Scientist: The target is the thiamine biosynthesis protein ThiS from a Gammaproteobacteria bacterium: MNVILNGKKIFLEKKLSLNDFLIMHNLKENNIVIEINRNIITKSLWHDYELKNNDKIEIITAVGGG

The starting nanobody, numbered sequentially along its chain, is: QVQLQESGGGLVQAGGSLRLSCAASERISSFNSMGWFRQAPGREREFLAQIAIRYGVAYYAESVKDRTTISRDNAKNTVYLEMNNLNADDTGIYFCAAIRGGILLLFPENAYWGQGTQVTVSS

In silico complex, binder last:
Amino acid sequence: MNVILNGKKIFLEKKLSLNDFLIMHNLKENNIVIEINRNIITKSLWHDYELKNNDKIEIITAVGGG
Amino acid sequence: QVQLQESGGGLVQAGGSLRLSCAASERISSFNSMGWFRQAPGREREFLAQIAIRYGVAYYAESVKDRTTISRDNAKNTVYLEMNNLNADDTGIYFCAAIRGGILLLFPENAYWGQGTQVTVSS
Repeated sequence: MNVILNGKKIFLEKKLSLNDFLIMHNLKENNIVIEINRNIITKSLWHDYELKNNDKIEIITAVGGG
Repeated sequence: QVQLQESGGGLVQAGGSLRLSCAASERISSFNSMGWFRQAPGREREFLAQIAIRYGVAYYAESVKDRTTISRDNAKNTVYLEMNNLNADDTGIYFCAAIRGGILLLFPENAYWGQGTQVTVSS
């Protein structure tokens, strides 16, 4: 499936939940905000969100947020 | 320190294929991901593919997905890039990269890099 990750078009070989995607990249332990199609996906929903073809994913690293 | 050594570059005929190898100085299981980029003269470095070493899941730049395969061999401490149906636009220096955490295509500044191998596609 194809996704747009921080503005870059990439092809994922495998269907993934958002949670599995973040675990695979060792990102669940970071202070990050995940926005998909301009909607913030809160951490409690990461397990339930399945990545879909053409999802626009923005990974935002929390900086300065104390 | 971590060393990545690319091999398999050189001159290739248009329409042909390449197979590049990247050998790591430590076990590749110590990295979260490894991948390949390339740079043609006068152009910005371009992401081609990455593979999550533990999970075996590959990501491809959409522009090359149909003719490109990334794979790993844990026993040989090596990651491979195969690309078919080459054309002149594929000429450039191909770099191997490895990252311990995060997403390689998004955080290349946090990666370890090889020195690169030249691939030249002739007509």

Colleague: Every structure and binding effect here is a computed prediction, not a measurement.

Scientist: Is Y59N in the nanobody tolerated without loss of affinity?

Colleague: No, predicted affinity falls sharply. Y59, in CDR2, lies against the target's I10, L12, F21, M24 and H25, and hydrogen bonds to H25. With asparagine, no reliable complex emerges. A small polar side chain probably cannot cover this largely hydrophobic patch.

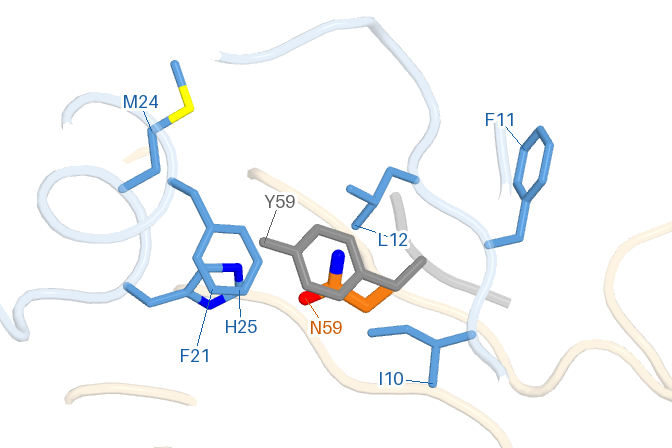
Y59N near target I10, L12, F21, M24 and H25, with the old side chain gray, the new one orange and target residues blue. Dashes in these pictures mark polar contacts in a single prediction; the text goes by what most predictions agree on, which may be fewer bonds.

Scientist: I only want mutants that improve binding. Does G102H qualify?

Colleague: It doesn't; predicted binding is flat. G102, in CDR3, makes a backbone hydrogen bond with the target's H25. Histidine bonds to the backbone of target H25 and N26 and rests against N26 and L27, but the added contact brings no clear benefit. We keep glycine.

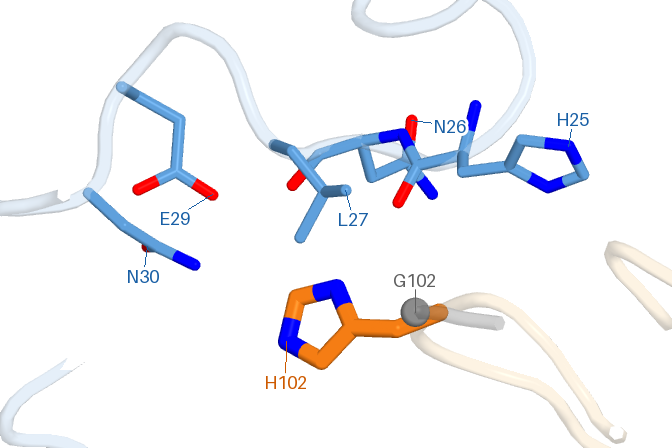
G102H beside target H25, N26 and L27.

Scientist: Should Y59N/F107L strengthen or weaken binding?

Colleague: It is predicted to weaken it greatly, again with no dependable bound structure. The parent's F107, in CDR3, only grazes the target's T61. Since Y59N does similar damage alone, this says little about leucine at 107.

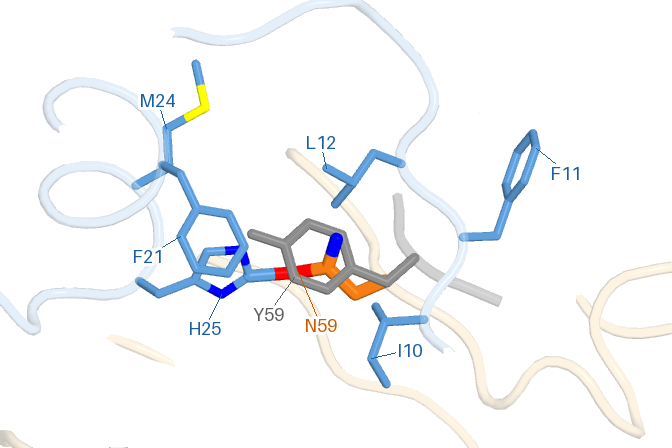
Y59N from the double mutant, near target I10, L12, F21, M24 and H25.

Scientist: True or false: V57I/I103N would outperform the parent.

Colleague: False, it is expected to bind less well. In CDR2, residue 57 keeps the target's M24 but loses K14. In CDR3, I103 lies against target L5, F21, H25 and L27, whereas asparagine retains only H25, adding a hydrogen bond. The binder's F107 picks up target L27 and T61. Lost hydrophobic contact is a plausible cause, though neither mutation is isolated.

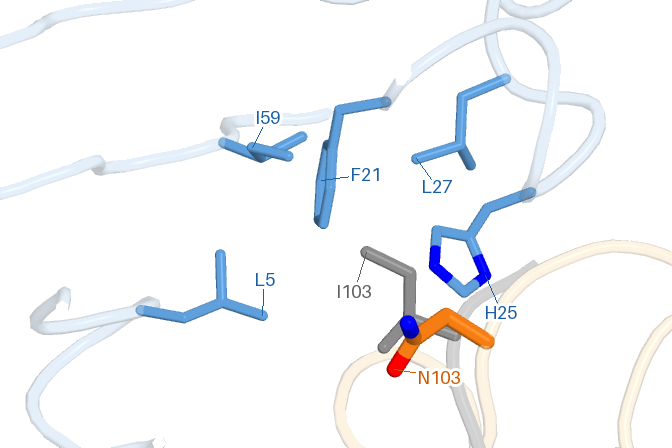
I103N among target L5, F21, H25 and L27.

Scientist: Sort L106F into a bin: stronger binder, weaker binder or no change.

Colleague: Weaker binder, by prediction. Leucine and phenylalanine at this CDR3 position both touch the target's L5 and N6. The ring finds no new partner, but the contacts don't explain the loss.

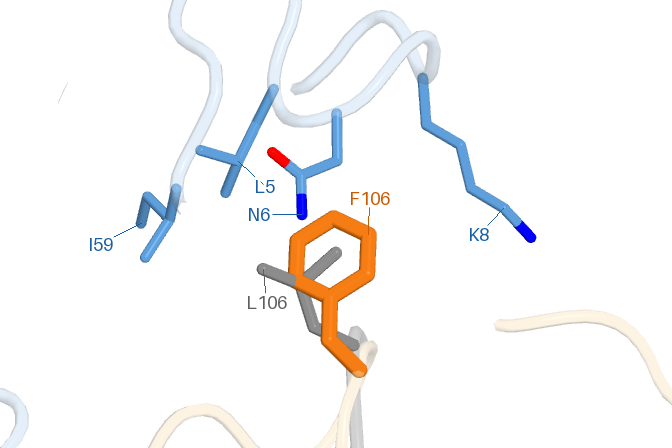
L106F beside target L5 and N6.

Scientist: Does affinity survive A52V/Y55E?

Colleague: Yes, and predicted affinity even improves, so this becomes the parent. Both CDR2 positions touch the target's M24 before and after. Elsewhere, the binder's F47 reaches target I10, and G102 gains backbone hydrogen bonding to target H25. Valine may fill the space by M24 more snugly, while glutamate can lean on it and leave its charge in water. The credit belongs to the pair.

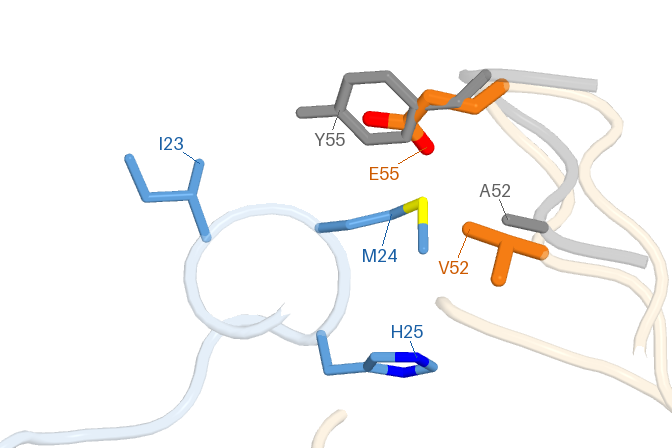
A52V/Y55E around target M24 and H25.

Scientist: If better binding is the requirement, does L105V make the cut?

Colleague: It does; modelled binding goes up, and we carry it forward. Leucine at this CDR3 position touches the target's L5, K8 and I10, and valine keeps just K8 and I10. Despite the lost contact, the shorter side chain may sit more comfortably against that strand.

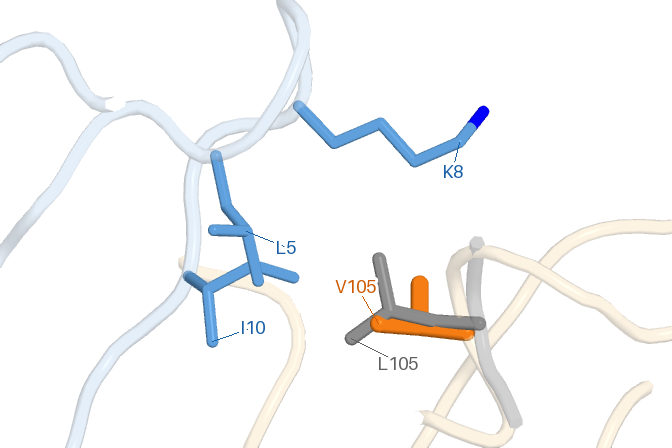
L105V beside target L5, K8 and I10.

Scientist: Which way does L106Y move binding?

Colleague: Neither way; predicted binding stays about the same. Tyrosine keeps the target's L5 and N6, trades K8 for E58 and I59, and hydrogen bonds to E58 and the I59 backbone. Its neighbour V105 also shifts from target K8 toward L5 and N6. The new bonds may only offset the cost of fitting a ring here, so leucine stays.

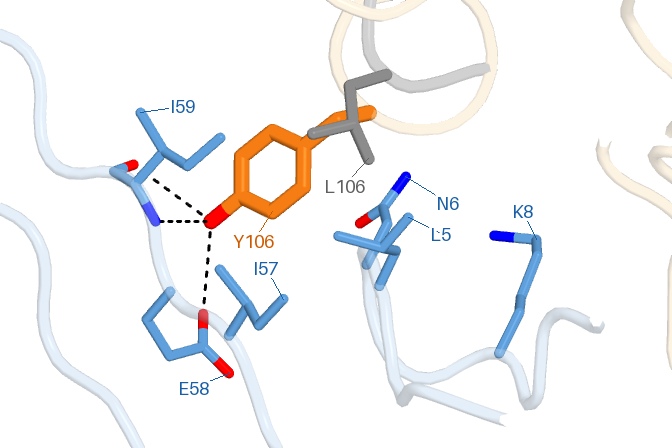
L106Y among target L5, N6, K8, E58 and I59.

Scientist: N32E/S33V would beat the parent: true or false?

Colleague: False, it is predicted to underperform. N32, in CDR1, hydrogen bonds to the backbone of the target's M24, while glutamate only brushes that area. Residue 33 hardly reaches target H25 in either form. Asparagine can donate a hydrogen bond to a backbone carbonyl and charged glutamate cannot, which may matter, although S33V could contribute.

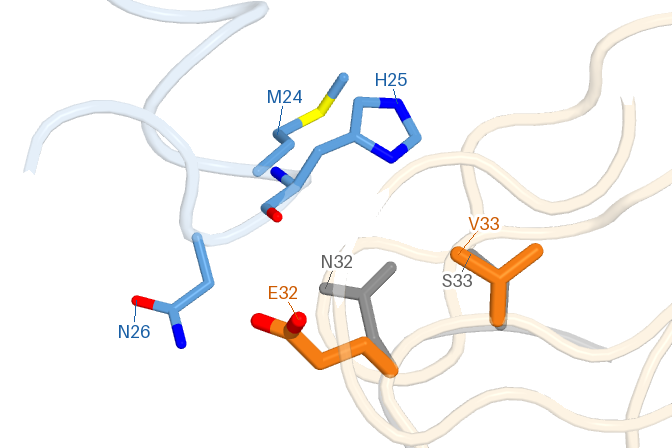
N32E/S33V near target M24, H25 and N26.

Scientist: Where does V105I belong: stronger, weaker or unchanged?

Colleague: Among the predicted weaker binders. Isoleucine touches the target's K8 and I10 just as valine does, so the contacts give no explanation. With leucine also trailing valine, I infer that this spot prefers a compact side chain.

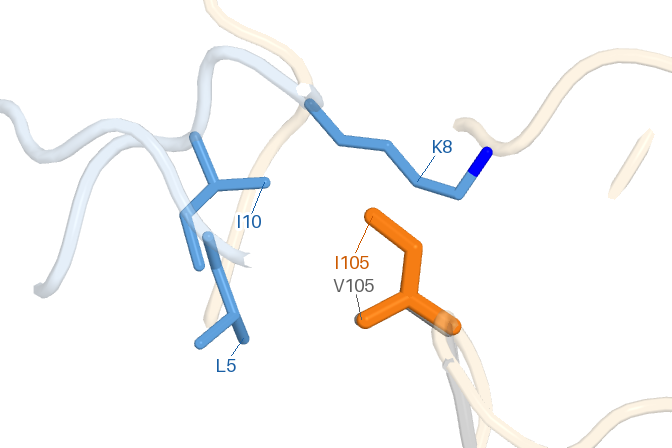
V105I beside target K8 and I10.

Scientist: Can the parent take Y59F without losing affinity?

Colleague: Yes, with predicted affinity essentially unchanged. Phenylalanine covers the same target residues, I10, L12, F21, M24 and H25, without the hydrogen bond to H25. The binder's Q50 bonds to that histidine instead, while G102 loses some bonding to it. The hydroxyl looks dispensable, but with no gain the parent stands.

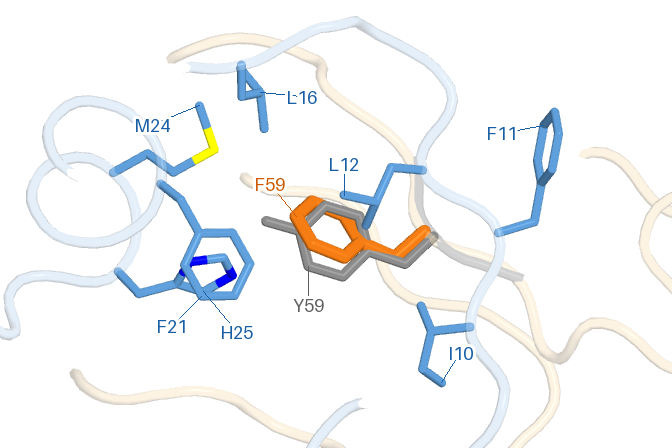
Y59F against target I10, L12, F21, M24 and H25.

Scientist: Suppose I keep only improvements. Do I keep Y59I?

Colleague: You do; computed binding rises, making it the new parent. Isoleucine holds the target's I10, L12 and H25, giving up F21, M24 and the hydrogen bond. Elsewhere, the binder's E62 reaches target N2 and L106 reaches the target's own I59, while F47 and I103 lose target I10 and F21, respectively. A smaller hydrophobic side chain may let the surrounding interface settle better.

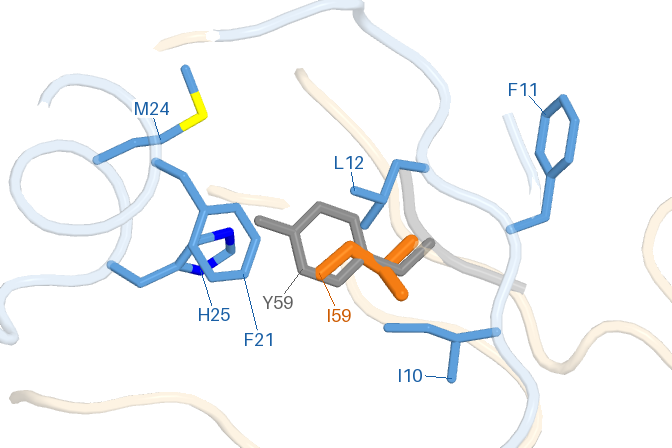
Y59I near target I10, L12, F21 and H25.

Scientist: Is V57F expected to tighten or loosen binding?

Colleague: Neither; the prediction is about level, so valine remains. Valine touches the target's K14 and M24, and phenylalanine adds L12, E13 and L16. Meanwhile the binder's I59 shifts from target H25 to F21. There seems to be room for a ring, but no reward.

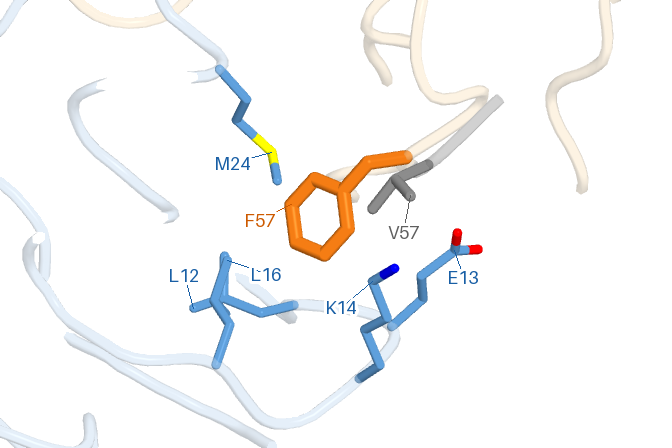
V57F among target L12, E13, K14, L16 and M24.

Scientist: True or false: N32Y/G102Q binds better than the parent.

Colleague: False, it is predicted to bind far worse. Tyrosine keeps the bond to the target's M24 backbone and adds one to N26, but glutamine loses G102's backbone bond with target H25. In CDR2, V52 and E55 leave target M24, and A58 loses its backbone pairing with target E13. The larger side chains may together push the nanobody out of position.

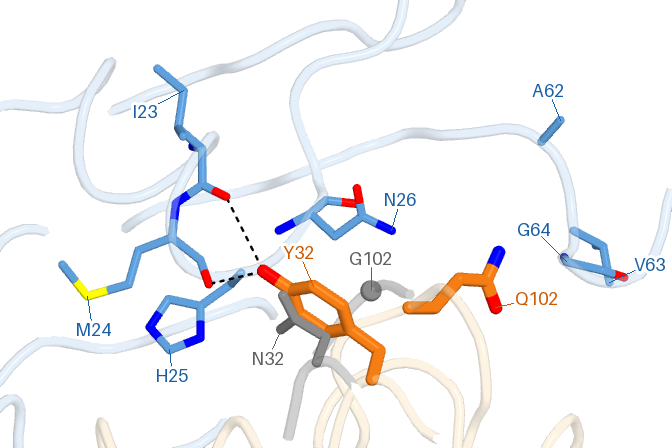
N32Y/G102Q around target M24, H25 and N26.

Scientist: Stronger, weaker or no change for G56N/I59E?

Colleague: Weaker, in the prediction. G56, in CDR2, skims the target's E13, and asparagine finds no stable partner. Glutamate at 59 keeps target L12 and hydrogen bonds to H25, but loses I10. Charge in a hydrophobic patch is probably costly, consistent with Y59N, though replacing the flexible glycine could also hurt.

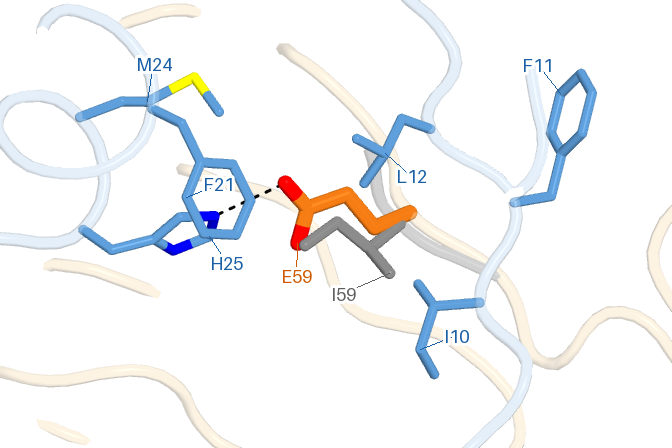
I59E near target I10, L12 and H25.

Scientist: Is G101K/G102R tolerated?

Colleague: No, predicted affinity drops steeply, and no trustworthy complex forms. In the parent, these CDR3 glycines lie by the target's H25 and N26, with G101 in faint contact and G102 bonded to the H25 backbone. Two long, positive side chains may crowd the site or reshape the loop. Histidine is tolerated at 102, so glycine isn't strictly required there.

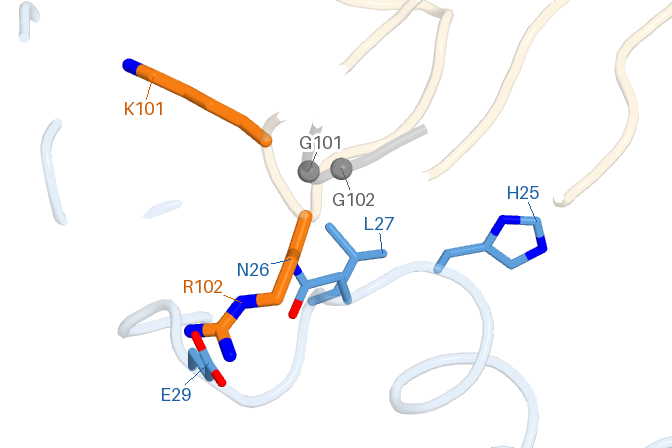
G101K/G102R laid onto the parent's bound position, near target H25, N26 and L27.

Scientist: Would E55L earn a place on a shortlist of improved binders?

Colleague: It wouldn't; predicted binding goes down. Both side chains touch the target's M24, and the binder's N32 loses contact with target H25. The contacts explain little, but glutamate's charge or solubility may suit this position better than added hydrophobicity.

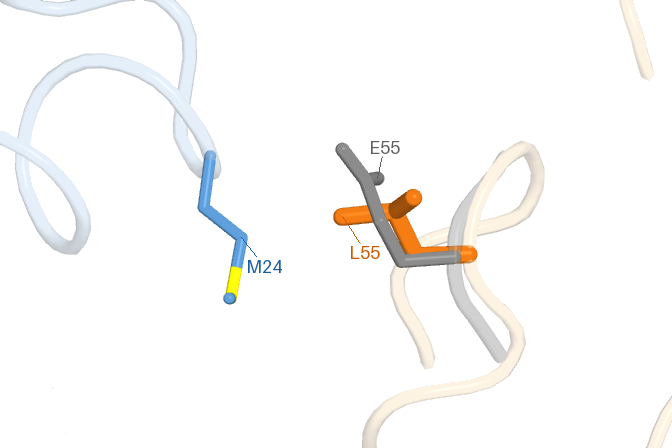
E55L beside target M24.

Scientist: Does I59Y/V105F strengthen or weaken binding?

Colleague: It is predicted to weaken it greatly. Tyrosine regains the target's F21 and M24 and the bond to H25, and phenylalanine spreads from target K8 onto L5 and I10. However, the binder's E62 loses target N2 and its backbone pairing with K9, and A58 loses a bond to target E13. Restoring tyrosine undoes an earlier gain, and bulk at 105 probably adds to the damage.

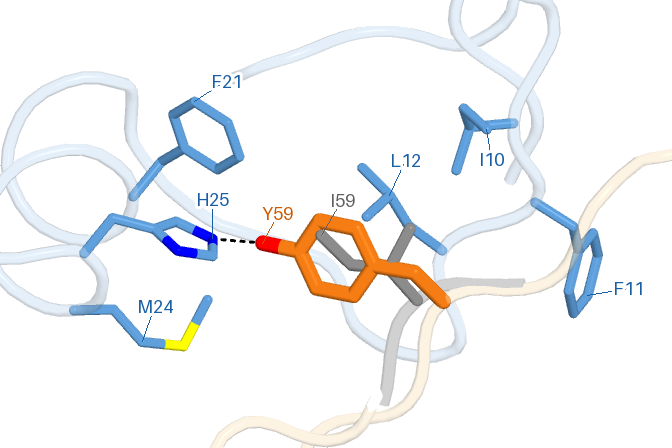
I59Y against target I10, L12, F21, M24 and H25.

Scientist: Which design comes out best overall?

Colleague: The one carrying A52V/Y55E/Y59I/L105V, predicted to bind far better than the starting nanobody, in a confidently modelled complex: QVQLQESGGGLVQAGGSLRLSCAASERISSFNSMGWFRQAPGREREFLAQIVIREGVAIYAESVKDRTTISRDNAKNTVYLEMNNLNADDTGIYFCAAIRGGILVLFPENAYWGQGTQVTVSS

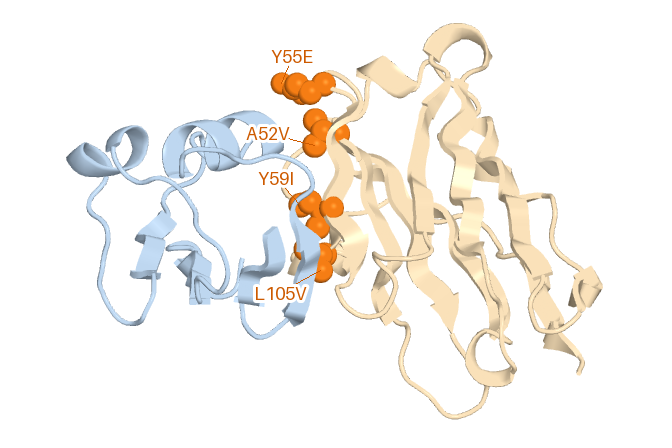
The final complex, with the target pale blue, the binder pale orange and the side chains that differ from the start as orange spheres.

Scientist: So what does this target want from a binder?

Colleague: The predictions favor keeping the backbone pairing of binder E62, Y60 and A58 with target K9, F11 and E13. They also favor preserving the bonds from binder N32 and G102 to the backbone of target M24 and H25.

Between those anchors, binder position 59 needs a hydrophobic side chain against target I10, L12 and H25, with isoleucine ahead of the aromatics. Around target M24, the favored binder residues are V52 paired with E55, with valine sufficient at 57. In CDR3, the predictions favor compact valine at 105 by target K8, and give no reason to replace I103 by target H25 or L106 by target L5 and N6.

They discourage asparagine at 59, leucine at 55, phenylalanine at 106 and larger residues at 105. Paired mutations that put charge at 59, make 103 polar, replace N32 or enlarge both CDR3 glycines also fare poorly. Extra contact alone is a poor guide: at 59 and 105, the favored side chains touch less of the target than those they replace.